# Designing a nanobody against Mucorales Sin3a

The chemical problem at this site is a mixed surface. A helix, extended strands and loops lie close together, with greasy side chains interspersed among charged ones. A binder has to cover nonpolar surface without stranding polar groups that would otherwise be satisfied by water.

The target is the paired amphipathic helix protein Sin3a from Mucorales, possibly just one domain of it, and the binder is a 121-residue nanobody. All structures and outcomes here come from computation, not from measurement.

Target sequence: MDITEEHTKVIKQKDALTFLDDVRSEFPDDNNKVYQEFIAIMVDFRTKEIGTKQVLERTMQLFMGHHSLIQNFLQFLPPGHVLQKPKDLHDSTCIEITTPSGDLIIVDSTRGIVE

Starting nanobody: QVQLVESGGGLVQPGGSLRLSCAASGISIGGRMVGWYRQAPGKQRELVARSKSDGKTRYADSVKGRFTISRDNDKSTVYLQMNSLKPEDTAVYYCNILERKSGTNIMTASWGQGTQVTVSS

Predicted starting complex, target first:
């Protein structure tokens, strides 16, 4: 019954299999193109061809405009990554990710949508 | 090359004030988000204040009402006025500027090297 880190529990986590189903469901008419690219990104990470920063960049671009996918994917980041203010996305288009090395990556969840 | 240089840190007594400056070179800060972060020993870097190009600002709850972020786009300089300083404000303060990677929804930060602020009696 420990833990007072209220800001770290804002986003529910989903298991990996459910997330893969969500990706397929979000892009039903693209002949699995997005799903296959996501798998390719994960394979490149597993084989150490790319690091976490490149995974984030490619995945956030791949899911551009799909806010729930982006939020759910960010829950799978390795330990030491800190997300800030994800509940503010409706008024703020940005999610802040601080990596264990101290790098800051900002994701604009609405970029590339007609607005 | 983008370079950010913070200055204005130092040792100050509780209740005192400091004004931090962050001079940016190699980039205009107009139209970009800029911010101040801090990192205390043994803690993660945290947002202190952020200024958007549209004039909107955001502050951490712990500094709201005491700190004010401002900018001078003509001088490519960002400021943090810190009033009513407390021992818990002791940290290295970093400024940053966010750049959007063209054609993407990703912004990445350029950081300064930081300036130490120590609040001690």
């Amino acid at each position: 019954m420990d833990i007072t880190e209220e800001h770290t529990k804002v986003i529910k986590q989903k298991d990996a299999l459910t997330f893969l189903d969500d990706v397929r469901s979000e892009f039903p008419d693209d002949n699995n193109k997005v799903y296959q690219e996501f798998i390719a990104i994960m394979v490149d990470f597993r084989t150490k061809e790319i690091g976490t920063k490149q995974v984030l960049e490619r995945t956030m671009q791949l899911f551009m405009g799909h806010h729930s996918l982006i939020q759910n994917f960010l829950q799978f980041l390795p330990p030491g990554h800190v997300l800030q203010k994800p509940k503010d996305l409706h008024d703020s288009t940005c999610i802040e990710i601080t990596t264990p090395s101290g790098d800051l990556i900002i994701v604009d969840s609405t970029r590339g949508i007609v607005e | 090359q983008v370079q950010l240089v913070e200055s204005g840190g130092g040792l100050v007594q509780p209740g005192g004030s400091l004004r931090l400056s962050c001079a940016a070179s190699g980039i205009s800060i107009g139209g970009r988000m800029v911010g101040w972060y801090r990192q205390a020993p043994g803690k993660q870097r945290e947002l202190v204040a952020r200024s958007k190009s549209d004039g909107k600002t955001r502050y951490a709850d712990s500094v709201k009402g005491r700190f004010t972020i401002s900018r001078d786009n003509d001088k490519s300089t960002v400021y943090l006025q810190m009033n009513s300083l407390k021992p818990e404000d002791t940290a290295v303060y970093y400024c940053n500027i966010l750049e959007r990677k063209s054609g993407t929804n990703i912004m990445t930060a350029s950081w300064g090297q930081g300036t130490q602020v120590t609040v001690s009696s």

Residues are numbered sequentially along each chain, not by an antibody scheme. Edits always refer to the binder, and each trial is compared with the working design, the best one so far. That is initially the starting nanobody, which has no reliable predicted binding pose.

## CDR3 and the target's strands

Trial 1 makes T104P in CDR3. The edit is predicted to boost binding and enters the working design. A defined pose now emerges, with the proline resting against target M64 and its backbone hydrogen-bonded to that of target I113. Proline restricts backbone rotation, so it may hold the loop in a shape that suits the site.

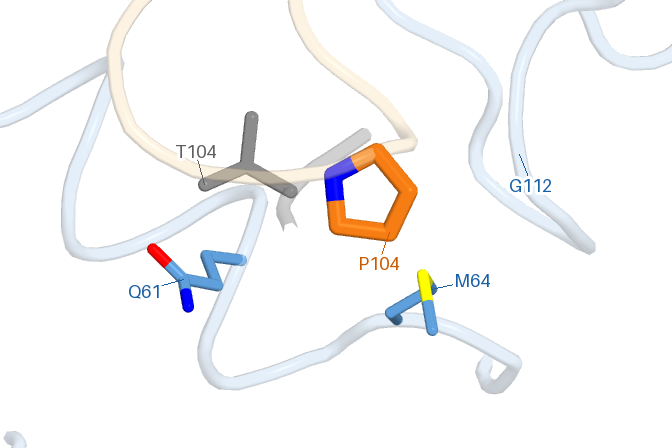
T104P near target Q61, M64 and G112, with the old side chain in gray, the new one in orange and target residues in blue. In every panel, a dashed line is a polar contact in that particular model; some don't hold up in repeat predictions, and the text doesn't count them.

Trial 2 makes M107K, also in CDR3. This is a much poorer predicted binder, and methionine stays. Binder M107 lies against target I113 and E115 while its backbone bonds to that of target I106; with lysine, the model finds no dependable pose. A nearby glutamate might seem to invite a positive charge, but the position probably needs a flexible, nonpolar side chain.

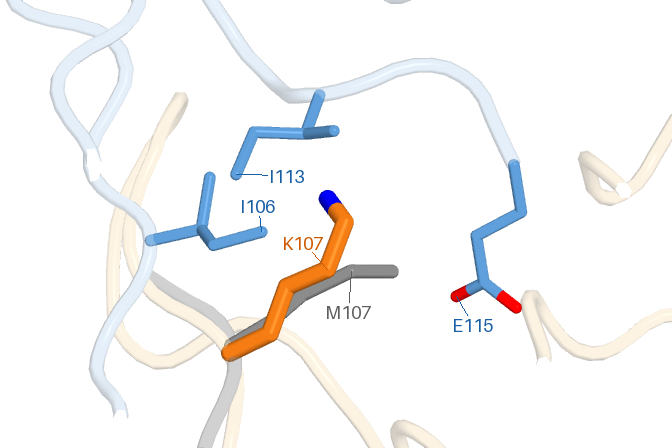
M107K laid onto the earlier design's pose, with target I106, I113 and E115.

Trial 3 makes L98F near the base of CDR3. It is predicted to boost binding and is carried forward. Leucine touches only target I106, whereas phenylalanine spans target L104 and I106, neighbors on one face of a strand. The wider nonpolar cover seems to outweigh losses elsewhere: the binder's Q44 leaves target V82, its R50 no longer nestles against target D88, and its N105 gives up a hydrogen bond to the backbone of target D108.

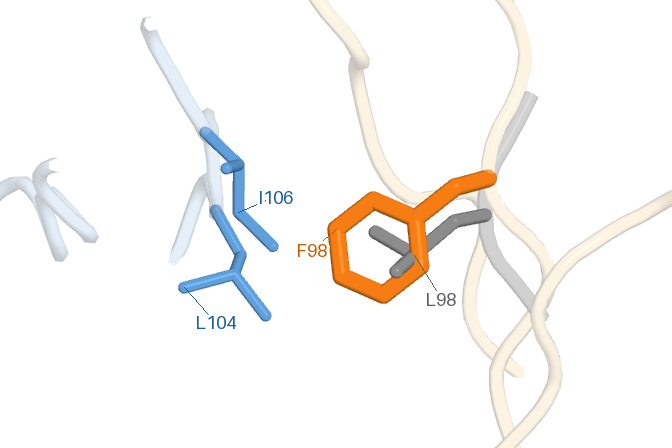
L98F beside target L104 and I106.

## The loop facing CDR2 and the contacts along CDR3

Trial 4 makes K52L in CDR2. Predicted binding diminishes, so lysine remains. Binder K52 donates a hydrogen bond to the backbone of target D88, in a loop. Leucine has no side-chain donor and finds no lasting contact. Binder R58 picks up a bond to that backbone and binder S53 meets target E115, but these apparently do not compensate.

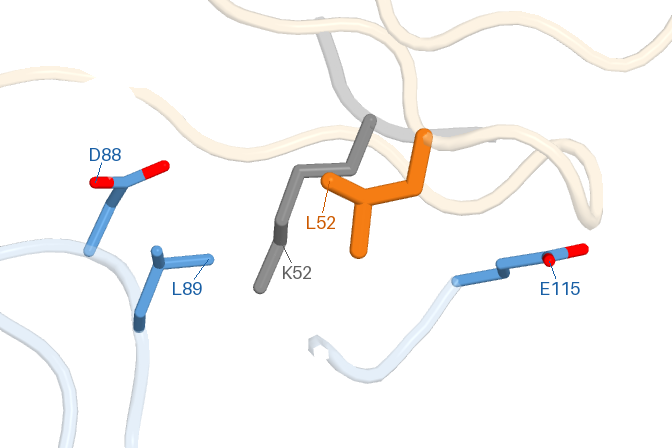
K52L with target D88, L89 and E115.

Trial 5 makes P104Y in CDR3. The result is a far poorer predicted binder and is set aside. Proline's contact with target M64 gives way to a complex with no settled arrangement. Tyrosine offers more surface, but it frees the backbone and adds bulk, either of which could upset the loop.

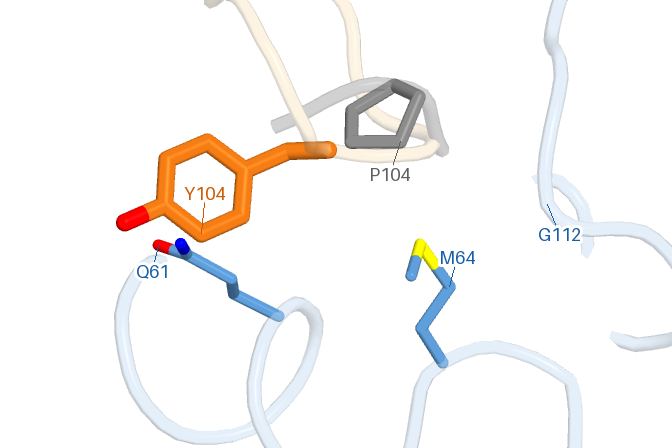
P104Y laid onto the earlier design's pose, near target Q61, M64 and G112.

Trial 6 makes A109I, late in CDR3. It is predicted to diminish binding sharply, and alanine is kept. Binder A109 sits against target L104 and pairs with it backbone to backbone, while the isoleucine variant cannot be placed with confidence. Such pairing needs a close approach, which a bulky, branched side chain may obstruct.

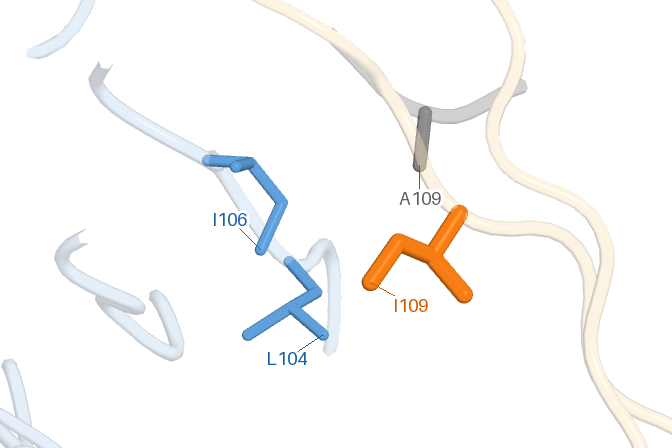
A109I next to target L104 and I106.

Trial 7 makes R100K+M107Y in CDR3. Together they give a much poorer predicted binder, and neither is kept. In the working design, binder R100 forms a salt bridge with target E115, and binder M107 contacts target I106 and E115. The variant has no trustworthy pose. Lysine keeps the charge with less reach, and tyrosine replaces a pliable chain with a rigid ring, but their effects cannot be separated here.

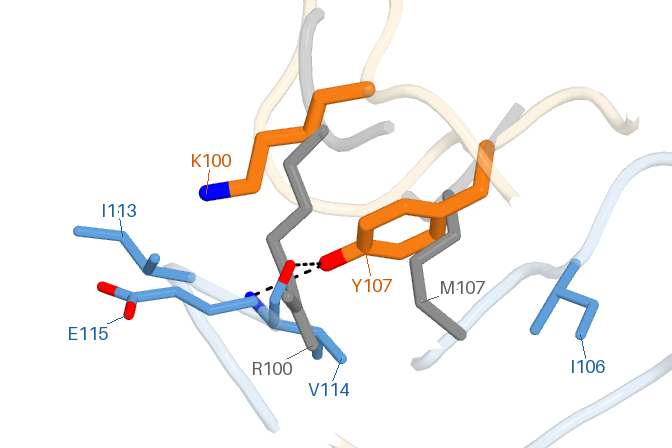
R100K+M107Y with target I106, I113, V114 and E115.

## The helix face and the CDR2 edge

Trial 8 makes I106V+T108Y in CDR3. The pair is predicted to diminish binding and is dropped. Binder I106 lies across E57, M60 and Q61 of the target helix, and the shorter valine loses Q61. At binder position 108, threonine only grazes the target, whereas tyrosine leans on target K53, E57 and I105 and hydrogen-bonds to E57. Binder N105 also gains contact with target D108. Added contacts evidently do not guarantee a better design, though neither edit can be blamed alone.

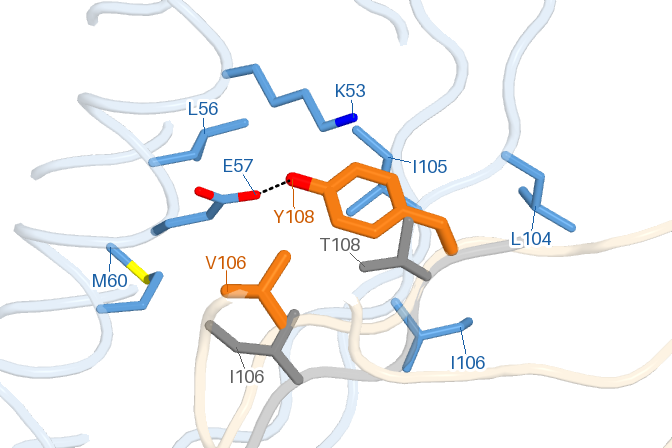
I106V+T108Y among target K53, L56, E57, M60 and I105.

Trial 9 makes P104D in CDR3. Predicted binding diminishes greatly, and proline stays. The contact with target M64 disappears along with any convincing pose. Aspartate is far smaller than tyrosine, so bulk cannot explain both results. Loss of the proline's constraint could, and a negative charge near target E57 may add to the cost.

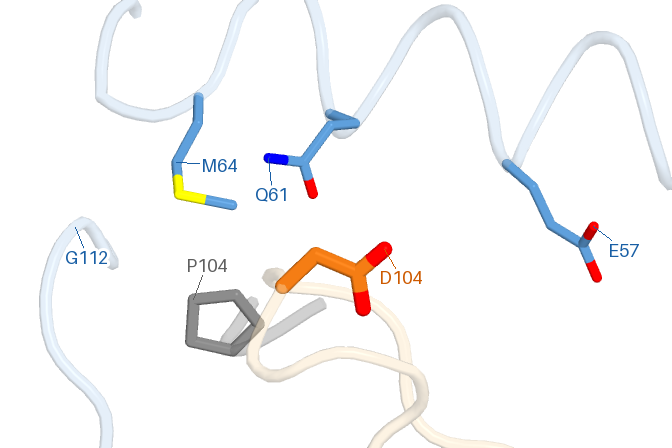
P104D near target E57, Q61, M64 and G112.

Trial 10 makes I106L in CDR3. This variant is a far poorer predicted binder and is not retained. Isoleucine fits against target E57, M60 and Q61, but leucine leaves the pose unresolved. The two are isomers with similar hydrophobicity, which suggests that the position of the branch matters, whether for fit against the helix or for the shape of the loop.

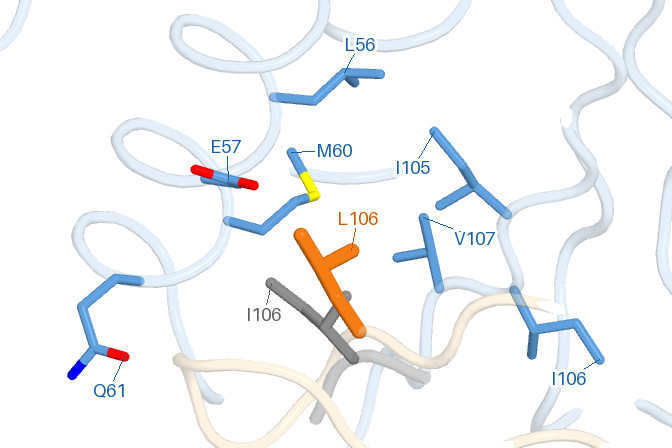
I106L with target L56, E57, M60, Q61 and V107.

Trial 11 makes K52Y in CDR2. It is predicted to diminish binding, so the working design is unchanged. Lysine's hydrogen bond to the backbone of target D88 is replaced by glancing contact with target D88, L89 and H90, and binder R58 again takes up a bond to that backbone. With leucine also disfavored, a long, flexible, positive side chain seems best suited to this acidic loop.

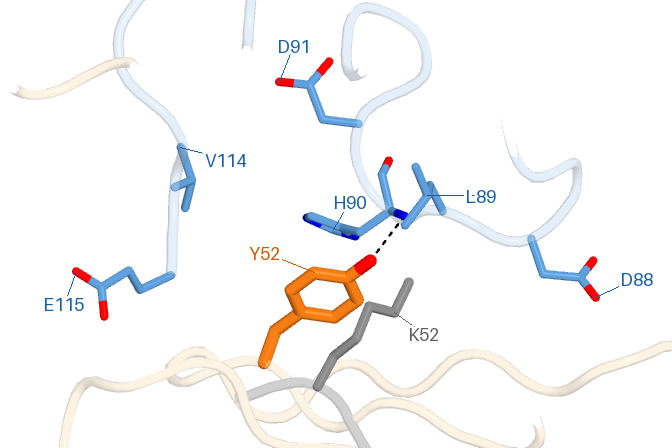
K52Y beside target D88, L89, H90 and D91.

Trial 12 makes P104N in CDR3. The edit is predicted to diminish binding strongly and is discarded. A pose survives, but asparagine rests on target Q61 instead of M64. Its neighbors shift too: binder N105 gains contacts with target M60 and D108, and binder I106 trades target Q61 for I105. Aromatic, acidic and neutral polar replacements all fall well short, consistent with a need for proline's ring.

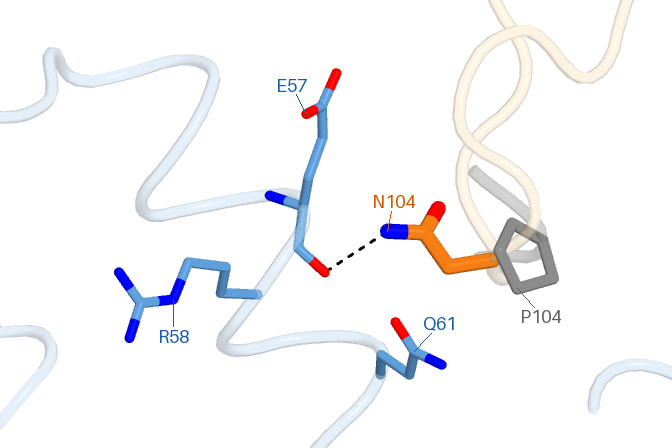
P104N with the old binder laid onto the new pose, near target E57, R58 and Q61.

Trial 13 makes S102F+N105S in CDR3. The combination is a better predicted binder, and both edits join the working design. At binder position 102, serine touches only target E57, while phenylalanine spreads over target K53, Q54 and E57, whose carbon stems can support a ring. At position 105, asparagine contacts target M64 and bonds to the backbone of target M60. Serine instead lies against M60, hydrogen-bonds to target Q61 and uses its backbone to bond to target E57, keeping the backbone pairing with target D108 in this model.

The loop appears to reseat along the helix. Binder I106 gains target K53, L56 and a bond to E57 while leaving M60. Binder P104 leaves target M64, and binder R100 loses its salt bridge with target E115. The predicted gain belongs to the pair, since neither edit is tested alone.

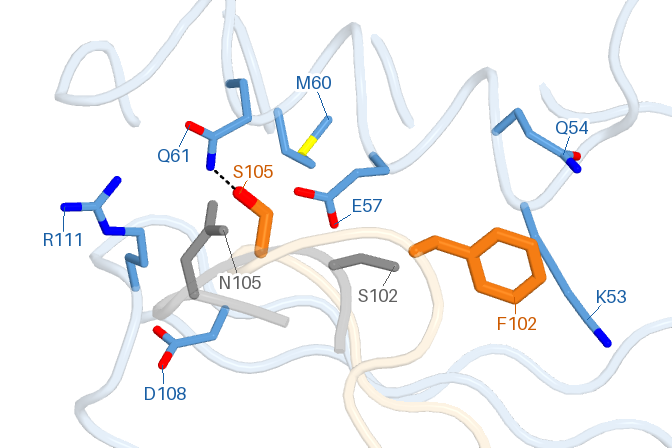
S102F+N105S along target K53, Q54, E57, M60 and Q61.

## Polar contacts around the helix and loops

Trial 14 makes R58S in CDR2. Binding is predicted to get a boost, and the serine is carried forward. Arginine lies against target L89, whereas serine sits against target D88 and hydrogen-bonds to it. Giving up a positive charge beside an aspartate looks unpromising, but this arginine forms no salt bridge, and a short hydroxyl may simply be better placed.

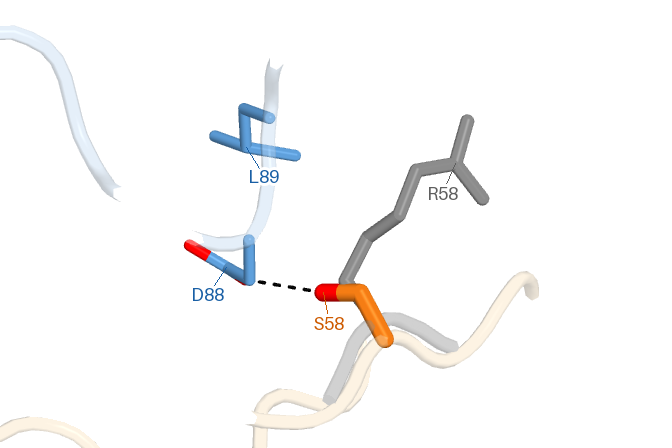
R58S with target D88 and L89.

Trial 15 makes R100S in CDR3. This yields a poorer predicted binder, so arginine stays. By now binder R100 rests on target V114 and hydrogen-bonds to its backbone, while serine merely brushes target I113. Binder M107 gains contact with target I113 and binder S105 pairs with the backbone of target D108, but these do not seem to replace what the long side chain reaches.

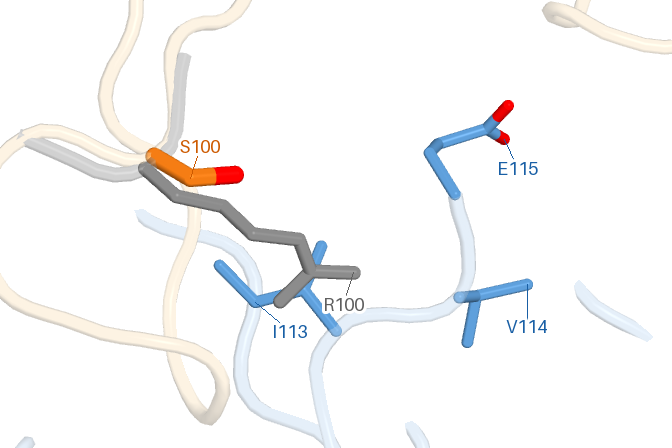
R100S near target I113, V114 and E115.

Trial 16 makes S105T in CDR3. It is predicted to diminish binding, and serine is retained. Both residues contact target M60 and bond to target E57 through their backbone. Threonine adds hydrogen bonds to target E57 and the backbone of target D108, but loses serine's bonds to target Q61 and the backbone of target G112. Its extra methyl may force a less favorable orientation between helix and loop.

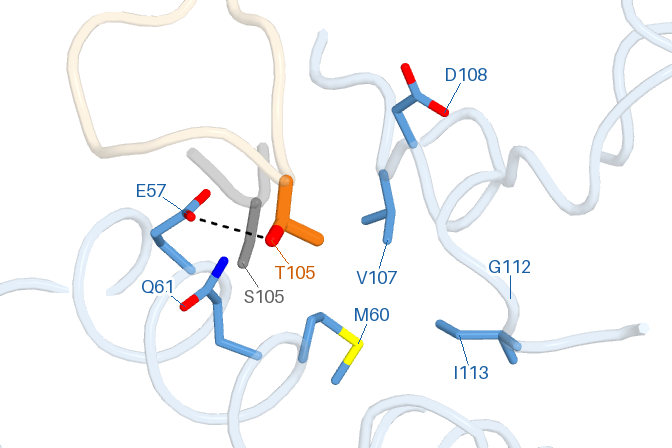
S105T with target E57, M60, Q61, D108 and G112.

Trial 17 makes R50K in CDR2. The variant is a poorer predicted binder and is not adopted. Arginine lies against target D88 and forms salt bridges with both D88 and target E96. Lysine keeps only the bridge to D88, and binder M107 also loses target V114. Arginine's broad guanidinium group can probably span the acids in a way that lysine's amine cannot.

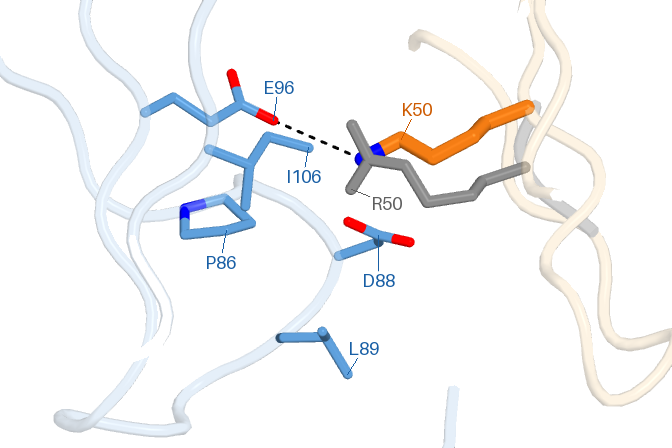
R50K with target P86, D88, L89 and E96.

## The whole interface

The best design overall comes from trial 14 and carries R58S+L98F+S102F+T104P+N105S. It is a far better predicted binder than the start, and its interface is modelled with confidence.

Final nanobody: QVQLVESGGGLVQPGGSLRLSCAASGISIGGRMVGWYRQAPGKQRELVARSKSDGKTSYADSVKGRFTISRDNDKSTVYLQMNSLKPEDTAVYYCNIFERKFGPSIMTASWGQGTQVTVSS

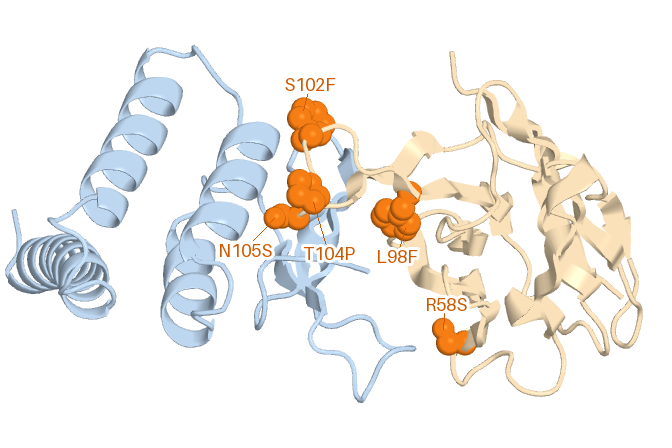
The final complex, with the target in pale blue, the binder in pale orange and side chains that differ from the start as orange spheres.

## What this target wants

On the target strand carrying L104 and I106, the predictions favor backbone pairing with nonpolar cover. Binder M107 and A109 supply the pairing, F98 spans both side chains, and framework Y37 and W111 close in on target L104. Avoid lysine at binder position 107 and branched bulk at 109.

Along the target helix from K53 to Q61, they favor a precisely shaped CDR3: proline at 104, isoleucine rather than leucine at 106, and an aromatic ring at 102 together with a small serine at 105. Avoid replacing the proline or enlarging that serine.

At the polar edges, they favor well-placed hydrogen-bond donors. Binder R50 bridges target D88 and E96, S58 bonds to target D88, and R100 reaches the backbone of target V114. Lysine remains preferred over leucine or tyrosine at binder position 52, where it ends up against target L89. Avoid shortening either arginine, and do not assume that a conservative swap is safe, since I106L, S105T and R50K are all predicted to diminish binding.